# Tuning a minibinder against a GYD domain protein

The target is a GYD domain-containing protein from a Chloroflexota bacterium, and the sequence shown may be just one domain of it.

Target sequence: MARYLAQVSYTSEAMARLVNNPQDRGTSFRELIERLGGHVETFDFCFGEYHIATILEFPNDETMEAISMAVYASGAFKDMKITVLITMEGALRAMRRAQASGYEPPGT

Starting binder, 64 residues: MDAEEARRALRRSRRPLEEMLRDMETPEEKAAAVALFLLAYGGFDPDDPEVQAAVEEFLEEVER

This is the structural model for those sequences.
């Protein structure tokens, strides 16, 4: 399964709706994601440029893309940023492959 | 009243929702995806029977 960091910012109108009707939307979100074949590792509120930070796993990129489109199409979010996460083990494999390829860094 | 808002939101977004649903394999996945849209849109409770009915009505409409 691939891992993603999703960060979203609510519009002012959507945030007002959250404040006016507080509920544990994280539990509902987690349950719906699992029905879609995914898994939620974390779902946290944060303050700053983004309001939600969540780490998700899905079996393929197509599922993650479909969910992202649905969530963004809702109109509740001002901004959404999706970052694909790789493990340190995966990163080391990629670096070793690049090292073995004999590429020359810029400015040599 | 809430269900009518949900139905209106689904109608406004019918085309992008239809495209999303083409990537889903099971009725359960399709229902979860539409429910997730409504949760994101207005915080509609996926356990509310009226919301569930709106989701099912939309899916029947899209399938035929």
């Amino acid at each position: 399964m691939a891992r993603y960091l999703a960060q979203v910012s609510y519009t002012s109108e959507a945030m007002a709706r959250l404040v006016n009707n507080p509920q544990d939307r994280g539990t509902s979100f987690r349950e719906l994601i699992e029905r879609l074949g995914g898994h939620v590792e974390t779902f946290d509120f944060c303050f700053g440029e983004y309001h939600i930070a969540t780490i998700l796993e899905f079996p393929n990129d197509e599922t993650m893309e479909a969910i992202s489109m649905a969530v963004y199409a809702s109109g509740a979010f001002k901004d959404m940023k999706i970052t694909v996460l790789i493990t340190m083990e995966g990163a080391l494999r990629a670096m070793r492959r690049a090292q073995a390829s004999g590429y020359e860094p810029p400015g040599t | 009243m809430d269900a009518e808002e949900a139905r209106r939101a689904l109608r406004r977004s019918r085309r992008p929702l239809e495209e999303m649903l083409r990537d889903m394999e099971t009725p359960e996945e399709k229902a979860a995806a539409v429910a997730l849209f409504l949760l994101a849109y207005g915080g509609f409770d996926p356990d509310d029977p009226e919301v569930q009915a709106a989701v099912e009505e939309f899916l029947e409409e899209v399938e035929r």

The site is mostly helical. It includes hydrophobic target residues such as F29, L32, L36, I67, V71 and F77, small ones such as A66, A70 and A73, and charged ones such as R17, R25, E31, R35 and E62.

Every structure and outcome here is a computed prediction, with no laboratory measurement behind it. Each mutant is made from, and compared with, the parent sequence, meaning the best design so far. Substitutions are always in the binder.

## D45N

Problem: Binder D45 lies in a loop and has no steady contact with the target. What does asparagine do here?

Solution: The mutant ranks better and becomes the parent sequence. N45 has no lasting contact either. Elsewhere, binder M1 and Y41 gain packing against target R17, while binder E29 loses target L36 and binder G43 loses its backbone hydrogen bond to target Q23. Removing the charge may let the loop settle differently, but the contacts give no direct explanation.

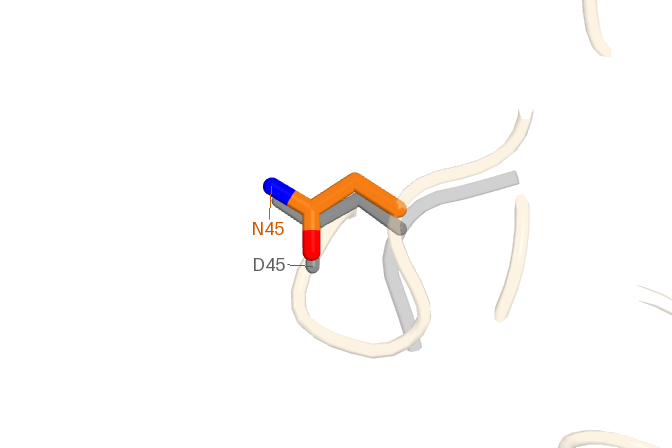
D45N has no target residue near enough to draw; in all close-ups the old side chain is gray, the new one orange and target residues blue. Throughout, dashed lines are the polar contacts of just the one model drawn; a bond that most other predictions lack is treated as absent in the text.

## D23Y

Problem: Binder D23, in a loop, only grazes target E62 and A66. How does tyrosine compare?

Solution: Predicted affinity increases, and D23Y is carried forward. Y23 rests against both target residues. The ring probably covers surface that the short aspartate could not, and it removes a negative charge near target E62.

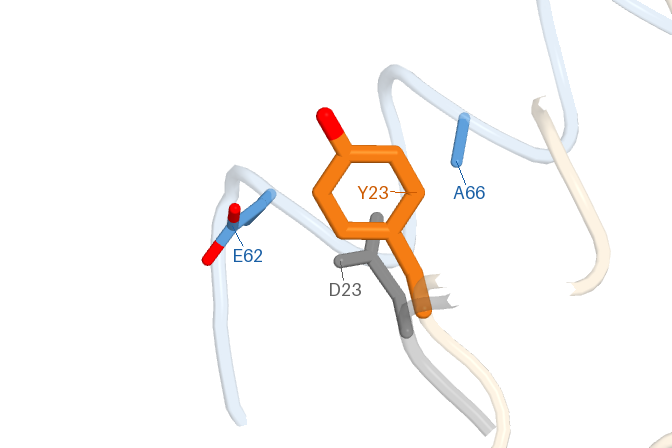
D23Y is shown with target E62 and A66.

## E28D and A31E

Problem: Binder E28 and A31, in helix 2, each make only slight contact with target R35. What follows from shortening the first to aspartate and making the second glutamate?

Solution: The pair is predicted to strengthen binding, and both join the parent sequence. Binder D28 and E31 each form a salt bridge with target R35, and D28 adds a backbone hydrogen bond to it. Carboxylates suit arginine's positive charge, which likely explains the gain, though neither substitution can be credited alone.

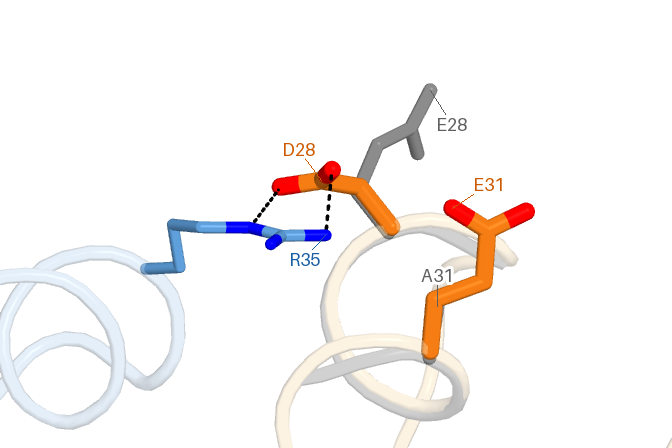
E28D and A31E are shown with target R35.

## A35H

Problem: Binder A35, in helix 2, sits against target L32. What happens with histidine?

Solution: This mutant ranks worse and is set aside. H35 still meets target L32, but binder Y41 loses its packing with target R17, and binder G43 and F44 lose backbone hydrogen bonds to target N21 and Q23. The larger, more polar ring may nudge the helix and the following loop out of place.

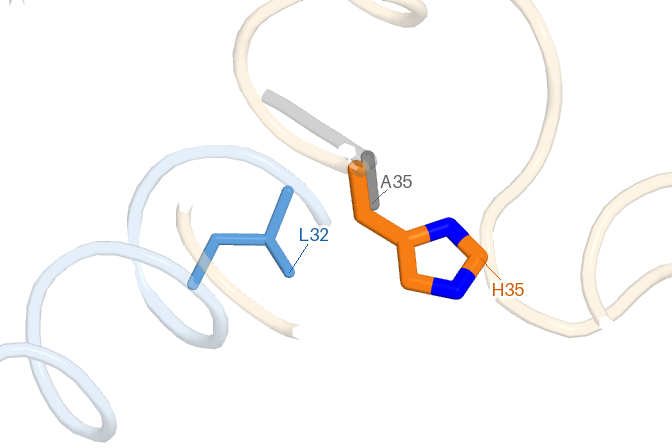
A35H is shown with target L32.

## L17M and L36I

Problem: Binder L17, in helix 1, brushes target A70, while binder L36, in helix 2, lies against target F29 and L32. How do methionine and isoleucine fare in their respective places?

Solution: Together they are expected to reduce affinity, and neither is kept. M17 remains marginal, and I36 trades target F29 for I33. Binder E29 gains target L36, but binder L39 loses target L32. Isoleucine branches nearer the backbone and may fit less well, although the methionine could also be responsible.

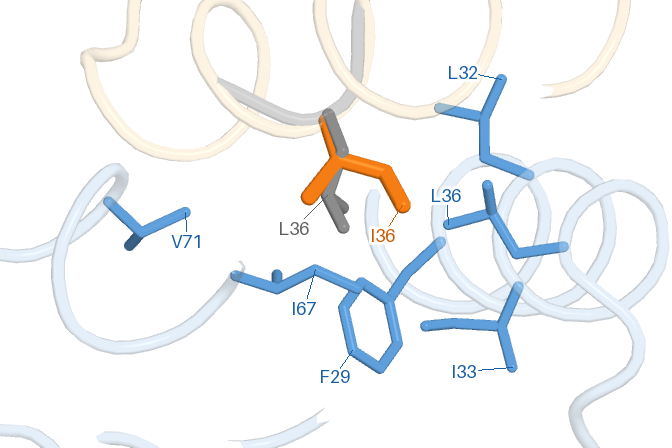
L36I is shown with target F29, L32, I33, L36, I67 and V71.

## G43K

Problem: Binder G43, in a loop, makes a backbone hydrogen bond to target N21. What does a lysine change?

Solution: The mutant ranks about the same, so the parent sequence stays. K43 lies along target R17 and N21 without the old bond. Binder G42 gains a backbone hydrogen bond to target R25, and binder M1 loses target R17. The gains and losses seem to cancel.

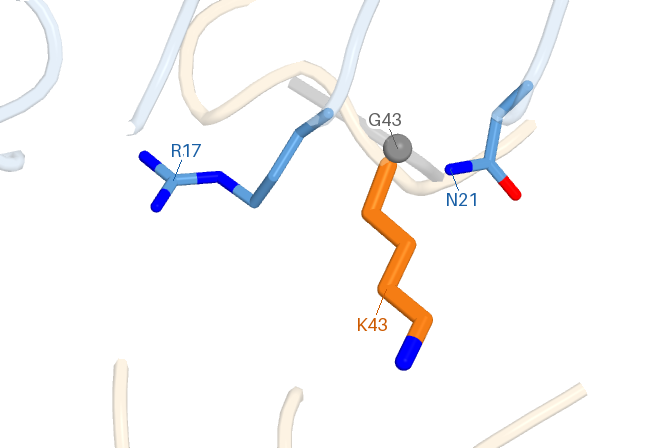
G43K is shown with target R17 and N21.

## E29N and F37L

Problem: In helix 2, binder E29 grazes target R35 and L36, and binder F37 rests on target A70 and S74. What comes of asparagine at 29 with leucine at 37?

Solution: Predicted affinity decreases sharply, and both are dropped. N29 hydrogen-bonds to the backbone of target R35, and L37 keeps the ring's partners. However, binder A40 loses target V71, and binder F44 loses its backbone bond to target Q23. Leucine may cover the surface less fully, or asparagine may weaken the helix; this mutant cannot separate the two.

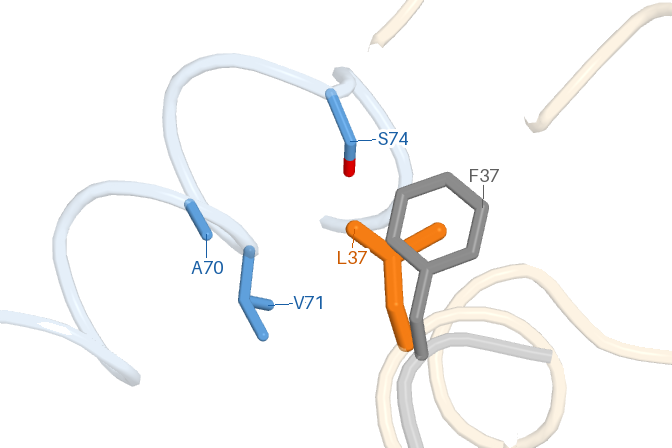
F37L is shown with target A70, V71 and S74.

## E29P

Problem: Binder E29 lies early in helix 2, in light contact with target R35 and L36. What is the effect of proline?

Solution: The mutant ranks far worse and is discarded. It cannot be placed reliably on the target, so its contacts are unknown. Proline lacks the amide hydrogen used in helical bonding and may distort helix 2. Asparagine is also a poor helix former, so both mutants at 29 are consistent with a structural role.

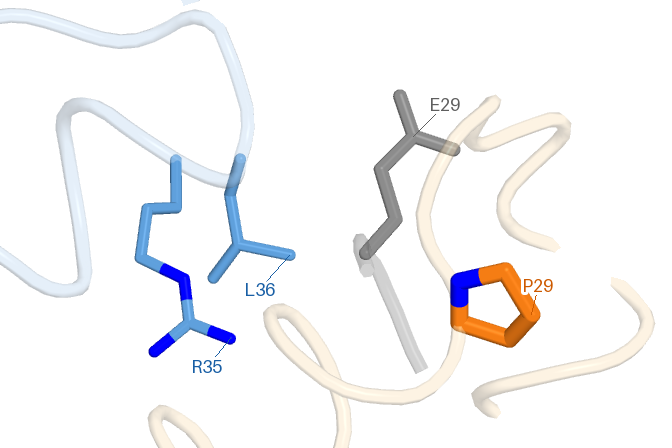
E29P is laid onto the earlier design's pose, with target R35 and L36.

## P16K and G42M

Problem: Binder P16, in helix 1, contacts target A73, and binder G42, in a loop, skims target R17, L18 and R25. What if they become lysine and methionine, respectively?

Solution: This mutant is predicted to bind far worse, and the parent sequence stands. K16 keeps target A73, while M42 packs against target R17 and forms a backbone hydrogen bond to it. Binder G43 switches its backbone bond from target N21 to R25, binder L39 loses target L32, and binder Y41 loses its packing with target R17. Proline and glycine both shape the backbone in unusual ways, so either replacement could be the costly one.

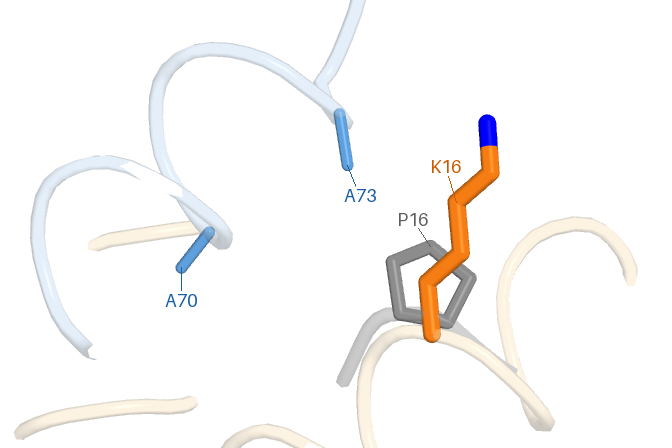
P16K is shown with target A70 and A73.

## Y23F and L39M

Problem: Binder Y23 covers target E62 and A66. Binder L39, in helix 2, nestles among target R25, S28, F29 and L32, with a backbone hydrogen bond to R25. How do phenylalanine at 23 and methionine at 39 compare?

Solution: The pair is predicted to weaken binding and is not kept. F23 retains both partners, whereas M39 keeps only target S28 and F29. That suggests methionine fits less well than leucine, though the missing tyrosine hydroxyl may also matter.

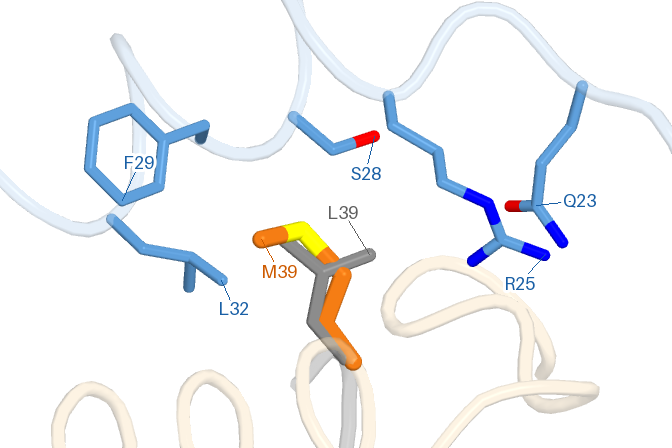
L39M is shown with target Q23, R25, S28, F29 and L32.

## L17W

Problem: Binder L17 only just reaches target A70. What does the larger tryptophan do?

Solution: It is expected to reduce affinity greatly, so leucine stays. W17 does settle against target A70, and binder L36 and F37 gain target V71 and A73, respectively. But binder P16 loses target A73, and binder M20 exchanges target A66 and I67 for M69. The ring probably pushes helix 1 out of its original seat.

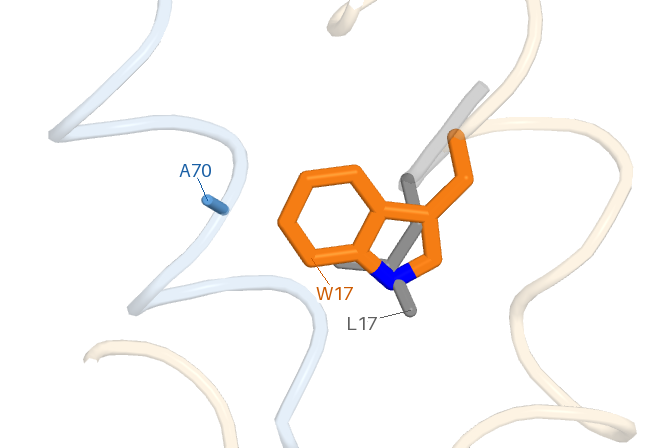
L17W is shown with target A70.

## M1Q

Problem: Binder M1, at the start of the chain, leans on target R17. What happens with glutamine?

Solution: Predicted affinity is essentially unchanged, and the substitution is not adopted. Q1 leaves target R17 and only brushes target N21, which suggests that the methionine's contact contributes little.

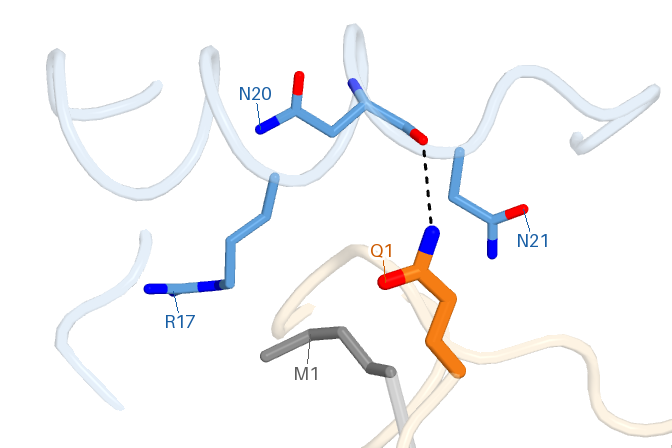
M1Q is shown with target R17, N20 and N21.

## Y23W

Problem: Binder Y23 lies over target E62 and A66. How does tryptophan compare?

Solution: The mutant ranks level with the parent sequence, which keeps its tyrosine. W23 meets the same target residues. An aromatic ring seems to suit this spot, with no evident benefit from a larger one.

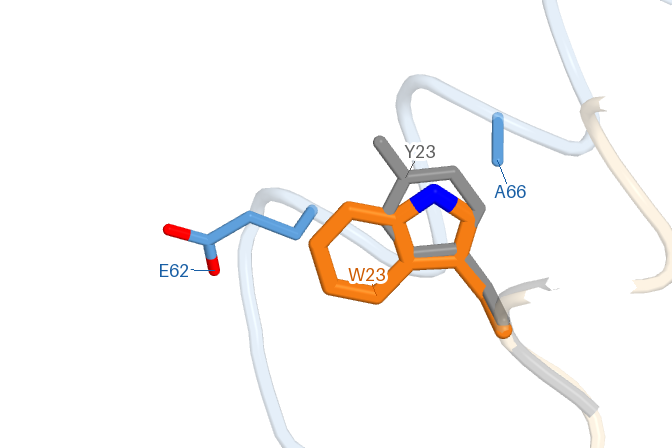
Y23W is shown with target E62 and A66.

## L36W

Problem: Binder L36 sits against target F29 and L32. What follows from placing tryptophan on this hydrophobic patch?

Solution: The mutant is predicted to bind much worse and is set aside. W36 keeps both partners and adds target I67 and V71. Yet binder A40 loses target F77, binder M1 loses target R17, and binder D28 loses its backbone bond to target R35. The bulky ring likely props helix 2 away from the surface.

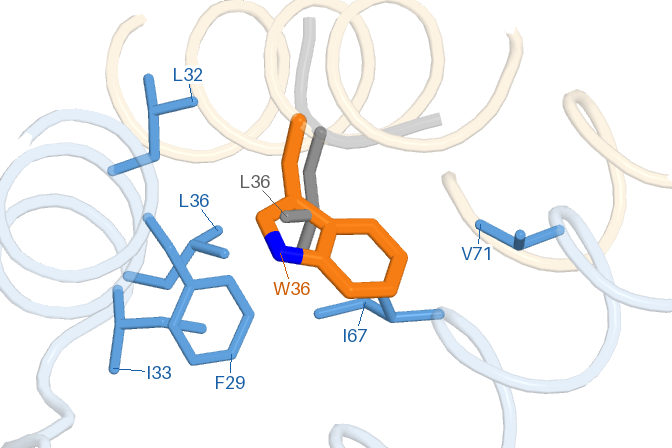
L36W is shown with target F29, L32, I33, L36, I67 and V71.

## A32S

Problem: Binder A32, in helix 2, fits against target R35 and L36. What does serine's hydroxyl change?

Solution: Predicted affinity decreases, so alanine remains. S32 keeps both contacts and hydrogen-bonds to target R35, but binder D28 loses its backbone bond to that arginine. One bond seems merely to replace another, and serine is less suited than alanine to a helix or a leucine neighbor.

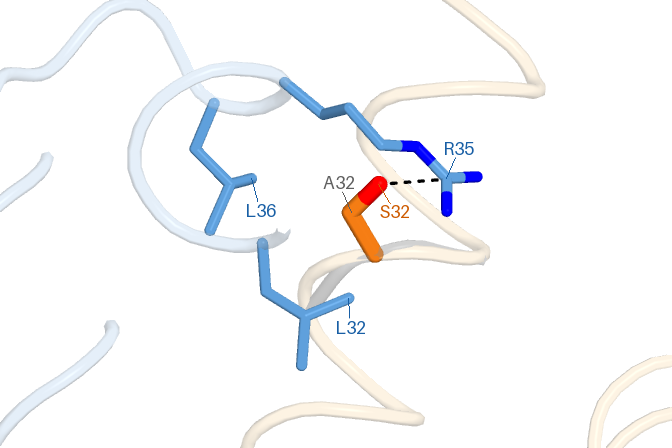
A32S is shown with target L32, R35 and L36.

## L36S

Problem: Binder L36 contacts target F29 and L32. How does the small, polar serine fare?

Solution: This mutant ranks far worse and is dropped. No dependable bound arrangement emerges, so new contacts cannot be described. Serine probably leaves the hydrophobic patch unfilled. Taken with the isoleucine and tryptophan mutants, this suggests that the position needs leucine's size and shape as well as its nonpolar character.

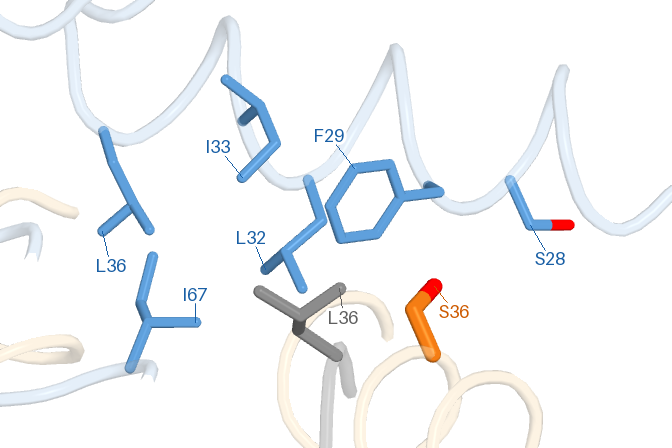
L36S is shown with target S28, F29, L32, I33, L36 and I67.

## L39K

Problem: Binder L39 contacts target R25, S28, F29 and L32, and forms a backbone hydrogen bond to R25. What is the effect of lysine?

Solution: It is predicted to weaken binding greatly and is not kept. K39 adds hydrogen bonds to target S28 and the backbone of R25, but loses L32 and brings a positive charge near that arginine. Binder L36 gains target V71, while binder F37 loses target A70, and binder M1 and Y41 lose packing with target R17. Like methionine, lysine is unbranched and misses target L32, and charge repulsion probably adds to the cost.

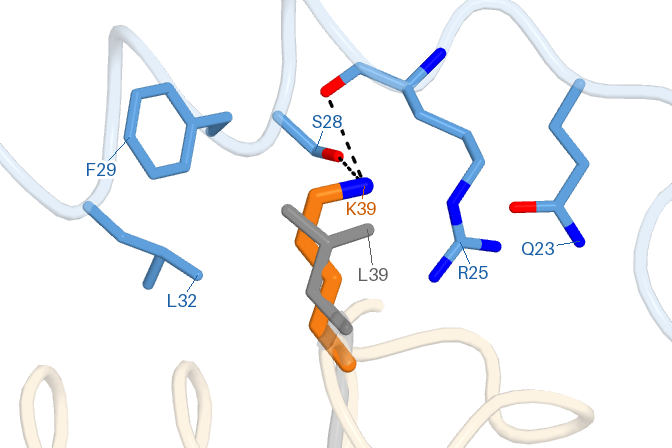
L39K is shown with target Q23, R25, S28, F29 and L32.

## A32P

Problem: Binder A32 lies against target R35 and L36. What happens with proline?

Solution: Predicted affinity decreases steeply, and the parent sequence is retained. P32 keeps both partners, and binder G43 gains a backbone bond to target Q23. However, binder M24 loses target L36, binder M1 loses target R17, and binder D28 loses its backbone bond to target R35. As with serine, a poorer helix former likely unsettles this turn, here more severely.

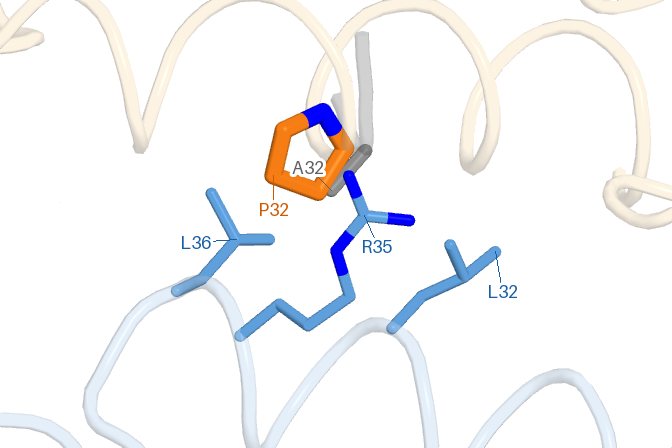
A32P is shown with target L32, R35 and L36.

## The resulting design

The best design carries D23Y, E28D, A31E and D45N. It ranks far better than the starting binder, and its interface is predicted with confidence.

Final sequence: MDAEEARRALRRSRRPLEEMLRYMETPDEKEAAVALFLLAYGGFNPDDPEVQAAVEEFLEEVER

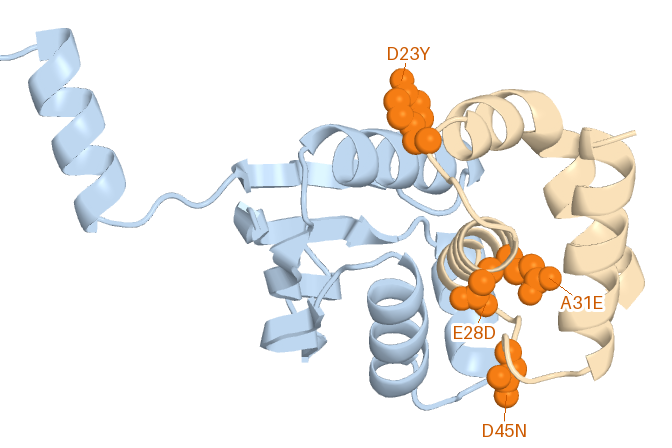
The whole final complex is shown with the target pale blue, the binder pale orange and the side chains that differ from the start as orange spheres.

## What this target wants from a binder

The predictions favor an intact helix 2 with a closely fitted nonpolar face: leucines at binder 36 and 39 against target F29 and L32, and small alanines at binder 32 and 35. Binder A40 on target V71 and F77, and binder M20 on target A66, I67 and A70, extend the interface, though neither is substituted here. Binder F37 covers target A70 and S74, but is never varied alone.

Around this core, they favor tyrosine or tryptophan at binder 23 over target E62 and A66, and the acidic pair D28 and E31 facing target R35. Asparagine is preferred to aspartate at binder 45, apparently through an indirect effect. Binder positions 1 and 43 tolerate the substitutions tried.

The predictions argue against extra bulk at binder 17, 35 and 36, serine at 32 or 36, proline within helix 2, and a positive charge at 39 beside target R25. An added contact or hydrogen bond tends not to improve predicted binding when the surrounding fit is disturbed.